# Reading a minibinder interface on a HicB-like antitoxin

A glutamate stands out from a helix of the target, a bacterial HicB-like antitoxin domain-containing protein, and faces a tyrosine, an arginine and a lysine on the starting binder. Around it, the site takes in a hydrophobic stretch of that helix, a proline-glycine loop and a neighbouring strand. The 73-residue minibinder meets this surface with its second and third helices.

Target sequence: MKKGLNKLSYTVVFAAAEEGGYTATVPALPGCISEGDTFEQAKKNIAEAIGLYLEVTKPKDRASGLADFVIAPVSVSA

Starting design: SPPERIASIRERRDRAARRVLAEPDPDRAWEILKESFADLLDDAFDLGDVALAEELARVALRLYRSIKRRAAQ

This is the structural model for those sequences.
């Protein structure tokens, strides 16, 4: 096993903003959202938001904290 | 009625925010934040109102960051 503690992992969706920066959302955690001016800032900010979200929500209101999600492109004719 | 319940949740959110900001002890402010917003978020989820839950979570995050800034001074 790793020498550290086990960590929770959440899939985060980063959407680039037209004016720059990113909005980060967490599919397993309804309403968990944050932003950052760069990808690295958004990643740091959403990690903090997730930590708080887990402290202030009940397990019944979350999807599994370790659930995997698939994000994939689907082509359509336009 | 759902509109009245949403209004009540927002009033309770504002009261909770004032309590958190008024508490000088960061550890006690954090406990107030956790307890108050756990109830608020649970109520928003009971209504199925994810947009309200997002609104509440954004406020909680701002309050949490305020507590951390004060604790670091």
């Amino acid at each position: 096993m790793k020498k550290g503690l086990n960590k929770l992992s959440y899939t985060v969706v980063f959407a680039a903003a037209e004016e720059g920066g990113y909005t980060a959302t967490v599919p397993a955690l309804p309403g968990c959202i944050s932003e950052g001016d760069t990808f690295e800032q958004a990643k740091k900010n959403i990690a903090e938001a997730i930590g708080l979200y887990l402290e202030v929500t009940k397990p019944k209101d979350r999807a599994s904290g370790l659930a995997d999600f698939v994000i994939a492109p689907v082509s359509v004719s336009a | 009625s759902p509109p009245e319940r949403i209004a009540s949740i927002r009033e309770r959110r504002d009261r909770a925010a004032r309590r958190v900001l008024a508490e000088p002890d960061p550890d006690r402010a954090w406990e107030i934040l956790k307890e108050s917003f756990a109830d608020l978020l649970d109520d928003a989820f009971d209504l199925g109102d994810v947009a309200l839950a997002e609104e509440l979570a954004r406020v909680a995050l701002r309050l949490y960051r305020s507590i951390k800034r004060r604790a670091a001074q």

All structures and binding effects described here come from prediction, and none from laboratory measurement. Each trial edits the binder and is compared with the reference, the best design so far, which is initially the starting design. Edits come in pairs, so an outcome belongs to both together.

## Trial 1: Y64F/R65Q

Problem: On the binder's third helix, Tyr64 rests against target Glu48 and Leu52, while Arg65 forms a salt bridge with Glu48. What follows from removing a hydroxyl and a charge?

Solution: Predicted binding is weaker, and the binder cannot be placed reliably. Glutamine cannot form a salt bridge, a plausible cause, though the hydroxyl may matter too.

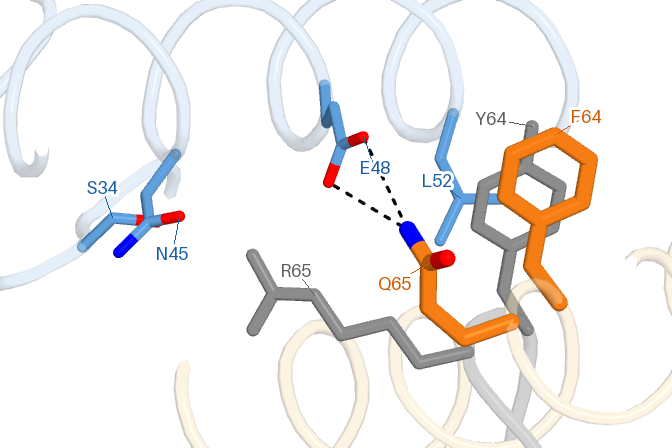
Y64F/R65Q near target Asn45, Glu48 and Leu52, with old side chains in gray, new ones in orange and target residues in blue. Each close-up shows one of several predicted models, with close polar atoms joined by dashes; some don't hold up in repeat predictions, and the text doesn't count them.

## Trial 2: R58I/Y64I

Problem: Binder Arg58, in helix 3, lies on target Ile33 and pairs with Glu35, and Tyr64 covers Glu48 and Leu52. Can isoleucine serve at both positions?

Solution: Computed binding goes down, with no dependable pose. Isoleucine offers neither arginine's charge nor tyrosine's broad face, and either loss could be responsible.

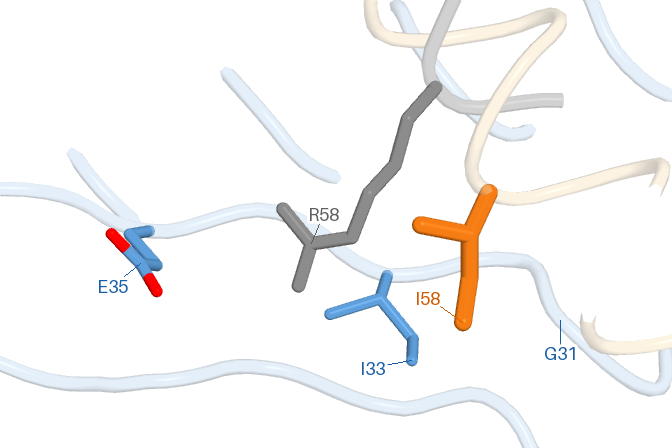
R58I beside target Gly31, Ile33 and Glu35.

## Trial 3: E54R/R65E

Problem: Glu54, in the binder's third helix, touches target Gly31 and Ile33, and Arg65 pairs with Glu48. What if they trade charges?

Solution: Predicted binding is much weaker, and the arrangement of the complex is uncertain. A glutamate at 65 would probably repel target Glu48.

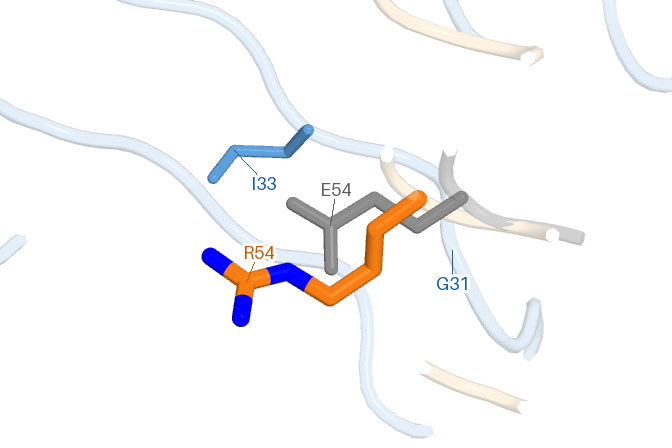
E54R next to target Gly31 and Ile33.

## Trial 4: F37R/Y64W

Problem: Binder Phe37, in helix 2, grazes target Val56, and Tyr64 leans on Glu48 and Leu52. How do a new charge and a larger ring fare?

Solution: Computed binding goes down sharply, leaving no trustworthy pose. Arginine may suit the hydrophobic surroundings poorly, or tryptophan may be too bulky.

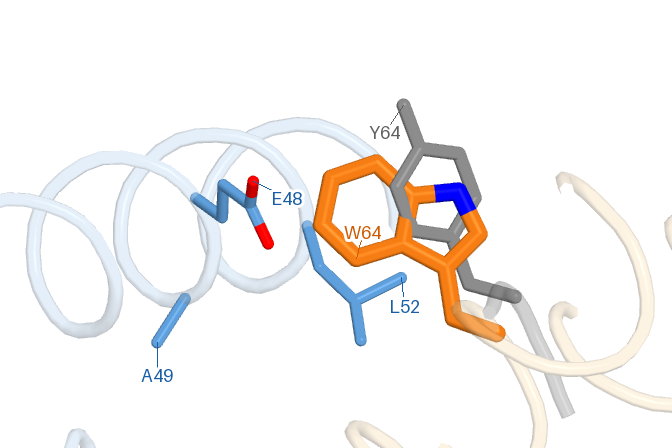
Y64W with target Glu48, Ala49 and Leu52.

## Trial 5: K34M/K68T

Problem: The binder's Lys34, in helix 2, brushes target Glu55 and Val56, while Lys68, in helix 3, forms a salt bridge with Glu48. What happens when both become neutral?

Solution: Predicted binding is far weaker, and the binder's position is unresolved. Both edits remove positive charge near a target glutamate, which may explain the drop.

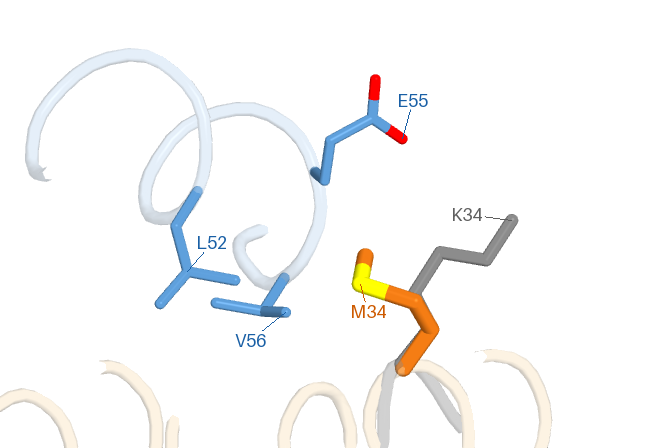
K34M near target Leu52, Glu55 and Val56, overlaid on the earlier design's pose.

## Trial 6: A38M/E54R

Problem: Binder Ala38, in helix 2, only just reaches target Val56, and Glu54 sits against Gly31 and Ile33. What do longer side chains do here?

Solution: Computed binding goes down steeply, without a credible pose. E54R also appears in trial 3, which casts suspicion on it, but crowding by methionine is possible too.

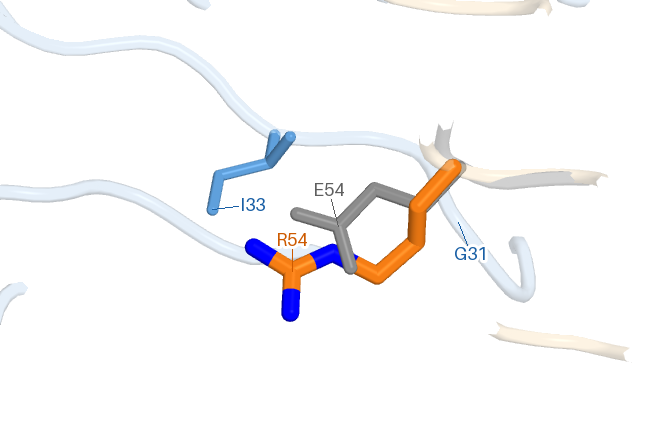
E54R near target Gly31 and Ile33, superimposed on the earlier design's pose.

## Trial 7: R58Y/R65L

Problem: The binder's Arg58 and Arg65 form salt bridges with target Glu35 and Glu48, respectively. Can tyrosine and leucine take their places?

Solution: Predicted binding is weaker. Tyr58 merely skims target Gly31, and Leu65 finds no lasting partner. Binder Ala57 settles against Gly31 and Tyr53, Glu54 shifts from Ile33 to Pro30, and Phe45 leaves Pro30. This repacking apparently cannot repay the lost salt bridges.

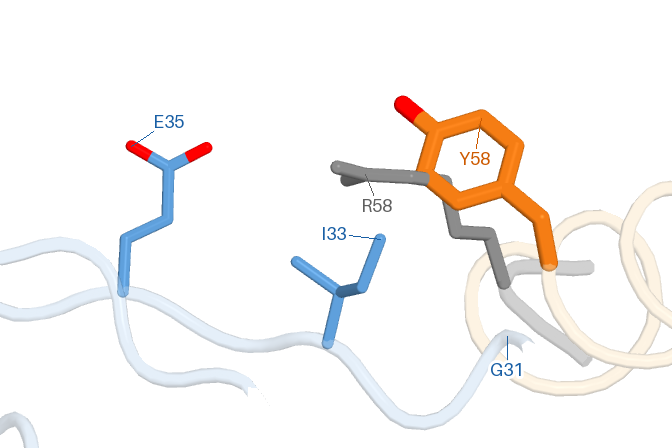
R58Y alongside target Gly31, Ile33 and Glu35.

## Trial 8: F37L/L41Q

Problem: In the binder's second helix, Leu41 presses on target Val56, which Phe37 touches lightly. What is the effect of a smaller residue at 37 and a polar one at 41?

Solution: Computed binding goes down a long way, and no pose is convincing. The pair probably strips hydrophobic cover from Val56.

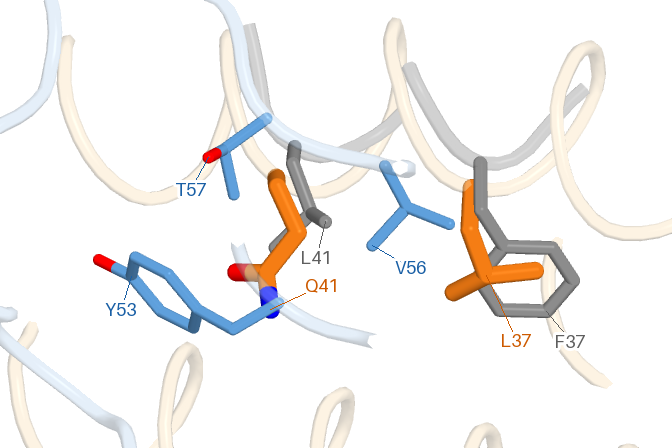
F37L/L41Q near target Tyr53, Val56 and Thr57.

## Trial 9: D42M/R65V

Problem: Binder Asp42, in helix 2, pairs with target Lys58 and Lys60 but lies near the like-charged Asp61. Arg65 pairs with Glu48. How do hydrophobic replacements compare?

Solution: Predicted binding is much weaker, with the binder's placement in doubt. Any relief from repulsion by Asp61 seems outweighed by giving up salt bridges on both helices.

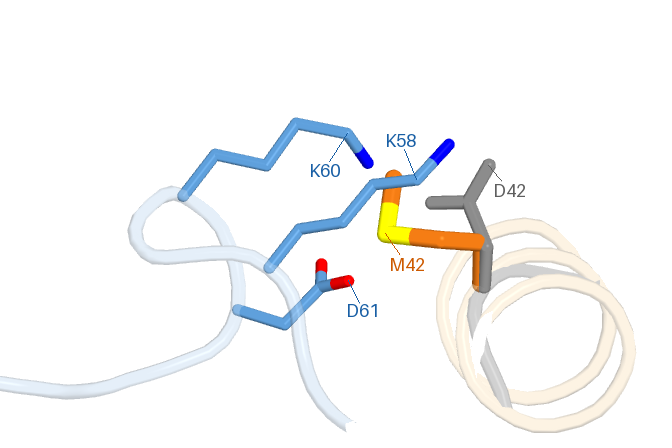
D42M beside target Lys58, Lys60 and Asp61, laid onto the earlier design's pose.

## Trial 10: K34P/V50M

Problem: Binder Lys34 has slight contact with target Glu55 and Val56, and Val50, in helix 3, rests on Pro30. What do proline and methionine bring?

Solution: Computed binding goes down heavily, and the pose is unreliable. Proline lacks the backbone hydrogen a helix needs and may distort helix 2, obscuring any effect of methionine.

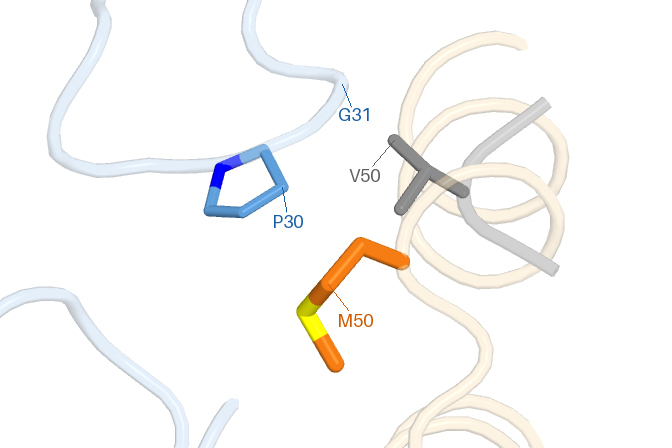
V50M next to target Pro30 and Gly31.

## Trial 11: W30F/F45K

Problem: On the binder's second helix, Trp30 lies against target Leu52 and Glu55, and Phe45 against Pro30 and Asp61. Does a smaller ring, together with a positive charge near Asp61, help or hurt?

Solution: Predicted binding is weaker, and no clear pose emerges. Lysine could in principle pair with Asp61, but the aromatic surface lost at both positions probably matters more.

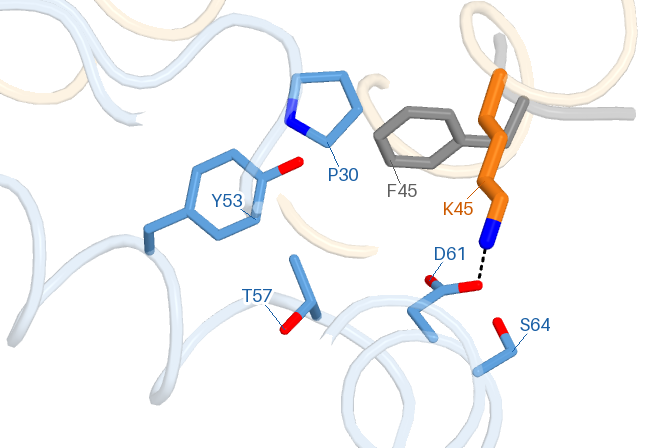
F45K among target Pro30, Tyr53, Thr57 and Asp61.

## Trial 12: K34V/K68R

Problem: Binder Lys34 sits at the fringe of target Glu55 and Val56, and Lys68 pairs with Glu48. What results when one loses its charge and the other keeps it?

Solution: Computed binding goes down greatly, with no secure placement, and the known contacts do not explain why. Lys34 is also replaced in trials 5 and 10, so it may matter more than its light touch suggests.

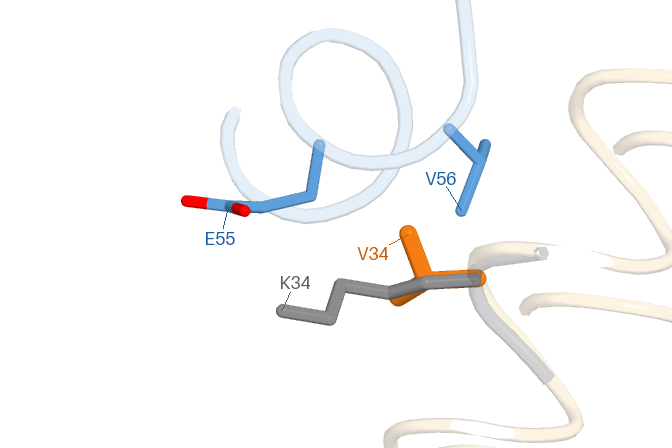
K34V near target Glu55 and Val56, shown on the earlier design's pose.

## Trial 13: V50E/A57N

Problem: In the binder's third helix, Val50 rests on target Pro30, while Ala57 scarcely reaches Gly31 and Tyr53. How do larger, polar residues fare?

Solution: Predicted binding is far stronger, and this variant becomes the reference. Glu50 keeps the contact with Pro30. Asn57 nestles against Tyr53 and hydrogen-bonds to the backbone of Gly31, and binder Arg65 gains a hydrogen bond to target Asn45. Filling the space left by alanine is a likely contributor, though neither edit is tested alone.

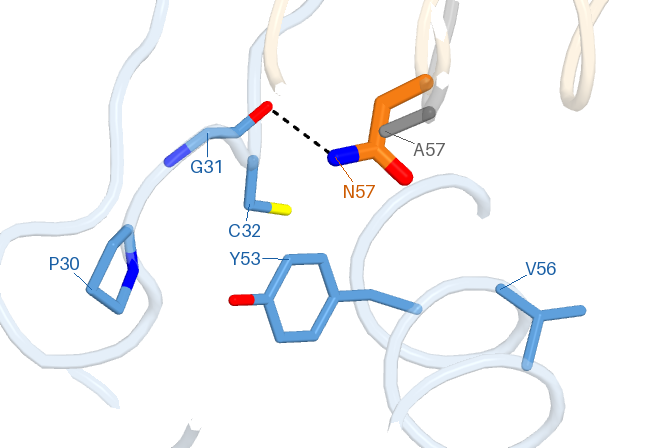
A57N with target Pro30, Gly31, Tyr53 and Val56.

## Trial 14: W30K/R65S

Problem: Binder Trp30 covers target Leu52 and Glu55, while Arg65 now engages both Asn45 and Glu48. Can lysine and serine stand in?

Solution: Computed binding goes down sharply. Lys30 hardly touches Glu55, Ser65 makes no steady contact, and binder Leu61 slips off Glu48. Binder Lys34 gains a salt bridge with Glu55 and contact with Val56, apparently too little to replace the ring and the arginine.

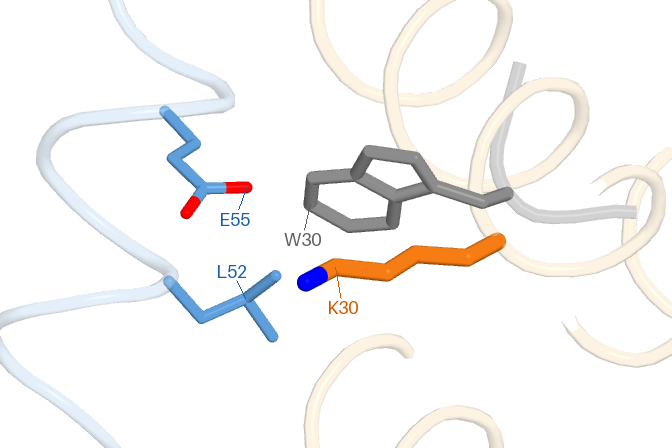
W30K beside target Leu52 and Glu55.

## Trial 15: R58M/R65A

Problem: Binder Arg58 lies across target Ile33 to pair with Glu35, and Arg65 holds Asn45 and Glu48. What do methionine and alanine do in their places?

Solution: Predicted binding is much weaker. Met58 touches both Ile33 and Glu35, but Ala65 has no stable contact, and binder Leu61 again leaves Glu48. Methionine mimics arginine's long stalk without its charge, so the missing polar bonds are the probable cost.

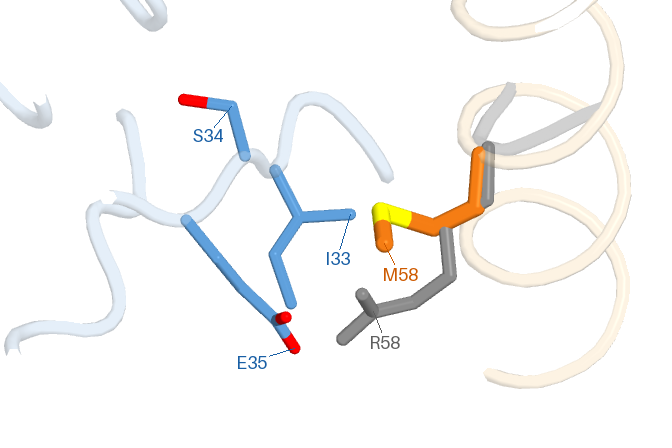
R58M against target Ile33, Ser34 and Glu35.

## Trial 16: F37Y/E54I

Problem: Binder Phe37 grazes target Val56, and Glu54 contacts Gly31 and Ile33. What comes of adding a hydroxyl at one and a branched hydrophobe at the other?

Solution: Computed binding goes down. Tyr37 still only grazes Val56, and Ile54 keeps Gly31 but misses Ile33. Binder Glu50 loses Pro30, and Arg65 loses its hydrogen bond to Asn45. The shorter, branched isoleucine may seat helix 3 less well.

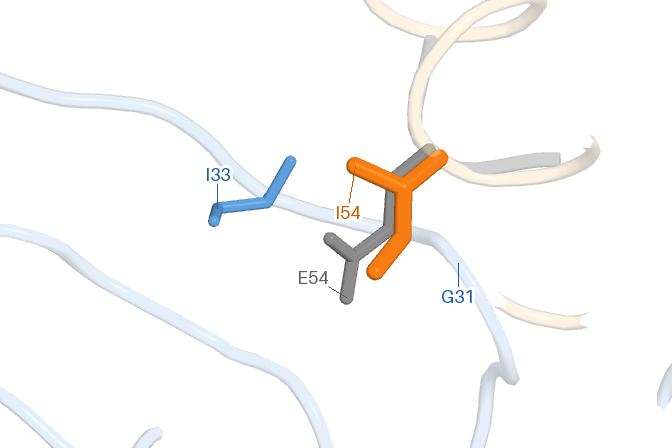
E54I near target Gly31 and Ile33.

## Trial 17: A53Q/R65Y

Problem: Binder Ala53, in helix 3, lightly touches target Gly31, and Arg65 bonds with Asn45 and Glu48. How do two neutral hydrogen-bond donors perform?

Solution: Predicted binding is weaker. Gln53 only brushes Pro30 and Gly31. Tyr65 rests on Glu48 and hydrogen-bonds to it, but binder Leu61 and Tyr64 lose Glu48, and Glu50 loses Pro30. A neutral hydrogen bond seems an incomplete substitute for arginine's interactions.

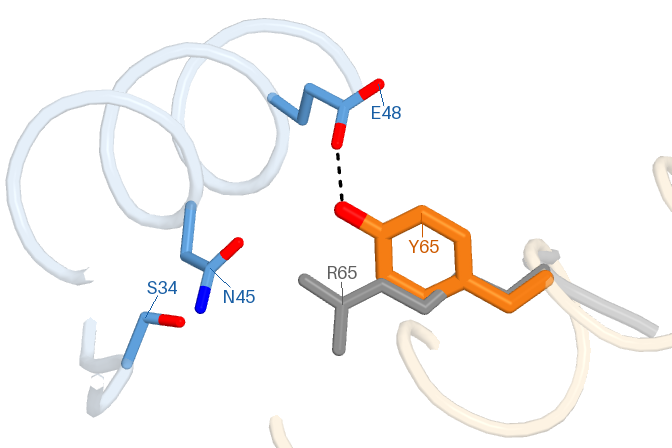
R65Y with target Ser34, Asn45 and Glu48.

## Trial 18: E54Q/N57M

Problem: Binder Glu54 contacts target Gly31 and Ile33, while Asn57 touches Tyr53 and hydrogen-bonds to the Gly31 backbone. What happens when one loses its charge and the other turns hydrophobic?

Solution: Computed binding goes up, and both edits enter the reference. Gln54 retains Gly31 and Ile33. Met57 gives up the hydrogen bond but lies against Leu52 and Tyr53. Binder Glu50 now hydrogen-bonds to the Gly31 backbone, and Phe45 gains Tyr53. The pair probably improves hydrophobic packing while the loop keeps a polar partner.

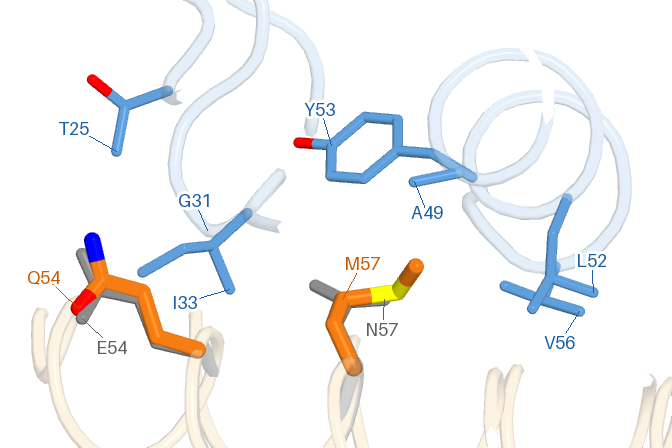
E54Q/N57M among target Gly31, Ile33, Leu52 and Tyr53.

## What this target asks of a binder

The best design is that of trial 18, which carries V50E/E54Q/A57M relative to the start. Its predicted binding is far stronger than the starting design's, and its interface is modelled with confidence.

Final design: SPPERIASIRERRDRAARRVLAEPDPDRAWEILKESFADLLDDAFDLGDEALAQELMRVALRLYRSIKRRAAQ

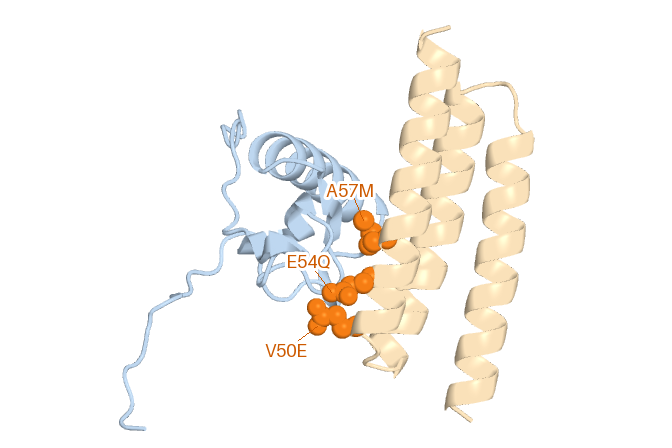
The whole final complex, with the target in pale blue, the binder in pale orange and side chains that differ from the start as orange spheres.

The predictions favor hydrophobic cover over the target's helix, from Ala49 to Val56. Binder Trp30, Leu61 and Tyr64 gather around Leu52, Leu41 covers Val56, and Phe45 spans Pro30, Tyr53, Thr57 and Asp61. Position 57 appears to want a side chain long enough to reach Tyr53, with methionine also reaching Leu52.

Along the target's loop and strand, the favored design uses Glu50 to touch Pro30 and bond to the Gly31 backbone, and an unbranched, polar Gln54 to lie on Gly31 and Ile33.

Around this core, the predictions favor complementary charges: binder Arg58 for target Glu35, Arg65 and Lys68 for Glu48, and Asp42 for Lys58 and Lys60. Every variant that replaces Arg65 has weaker predicted binding, although each carries a second edit.

With the same caution about paired edits, the predictions argue against removing those charges, replacing Lys34, altering the rings at 30, 37, 45 and 64, making position 41 polar, putting arginine or isoleucine at 54, or placing proline within helix 2.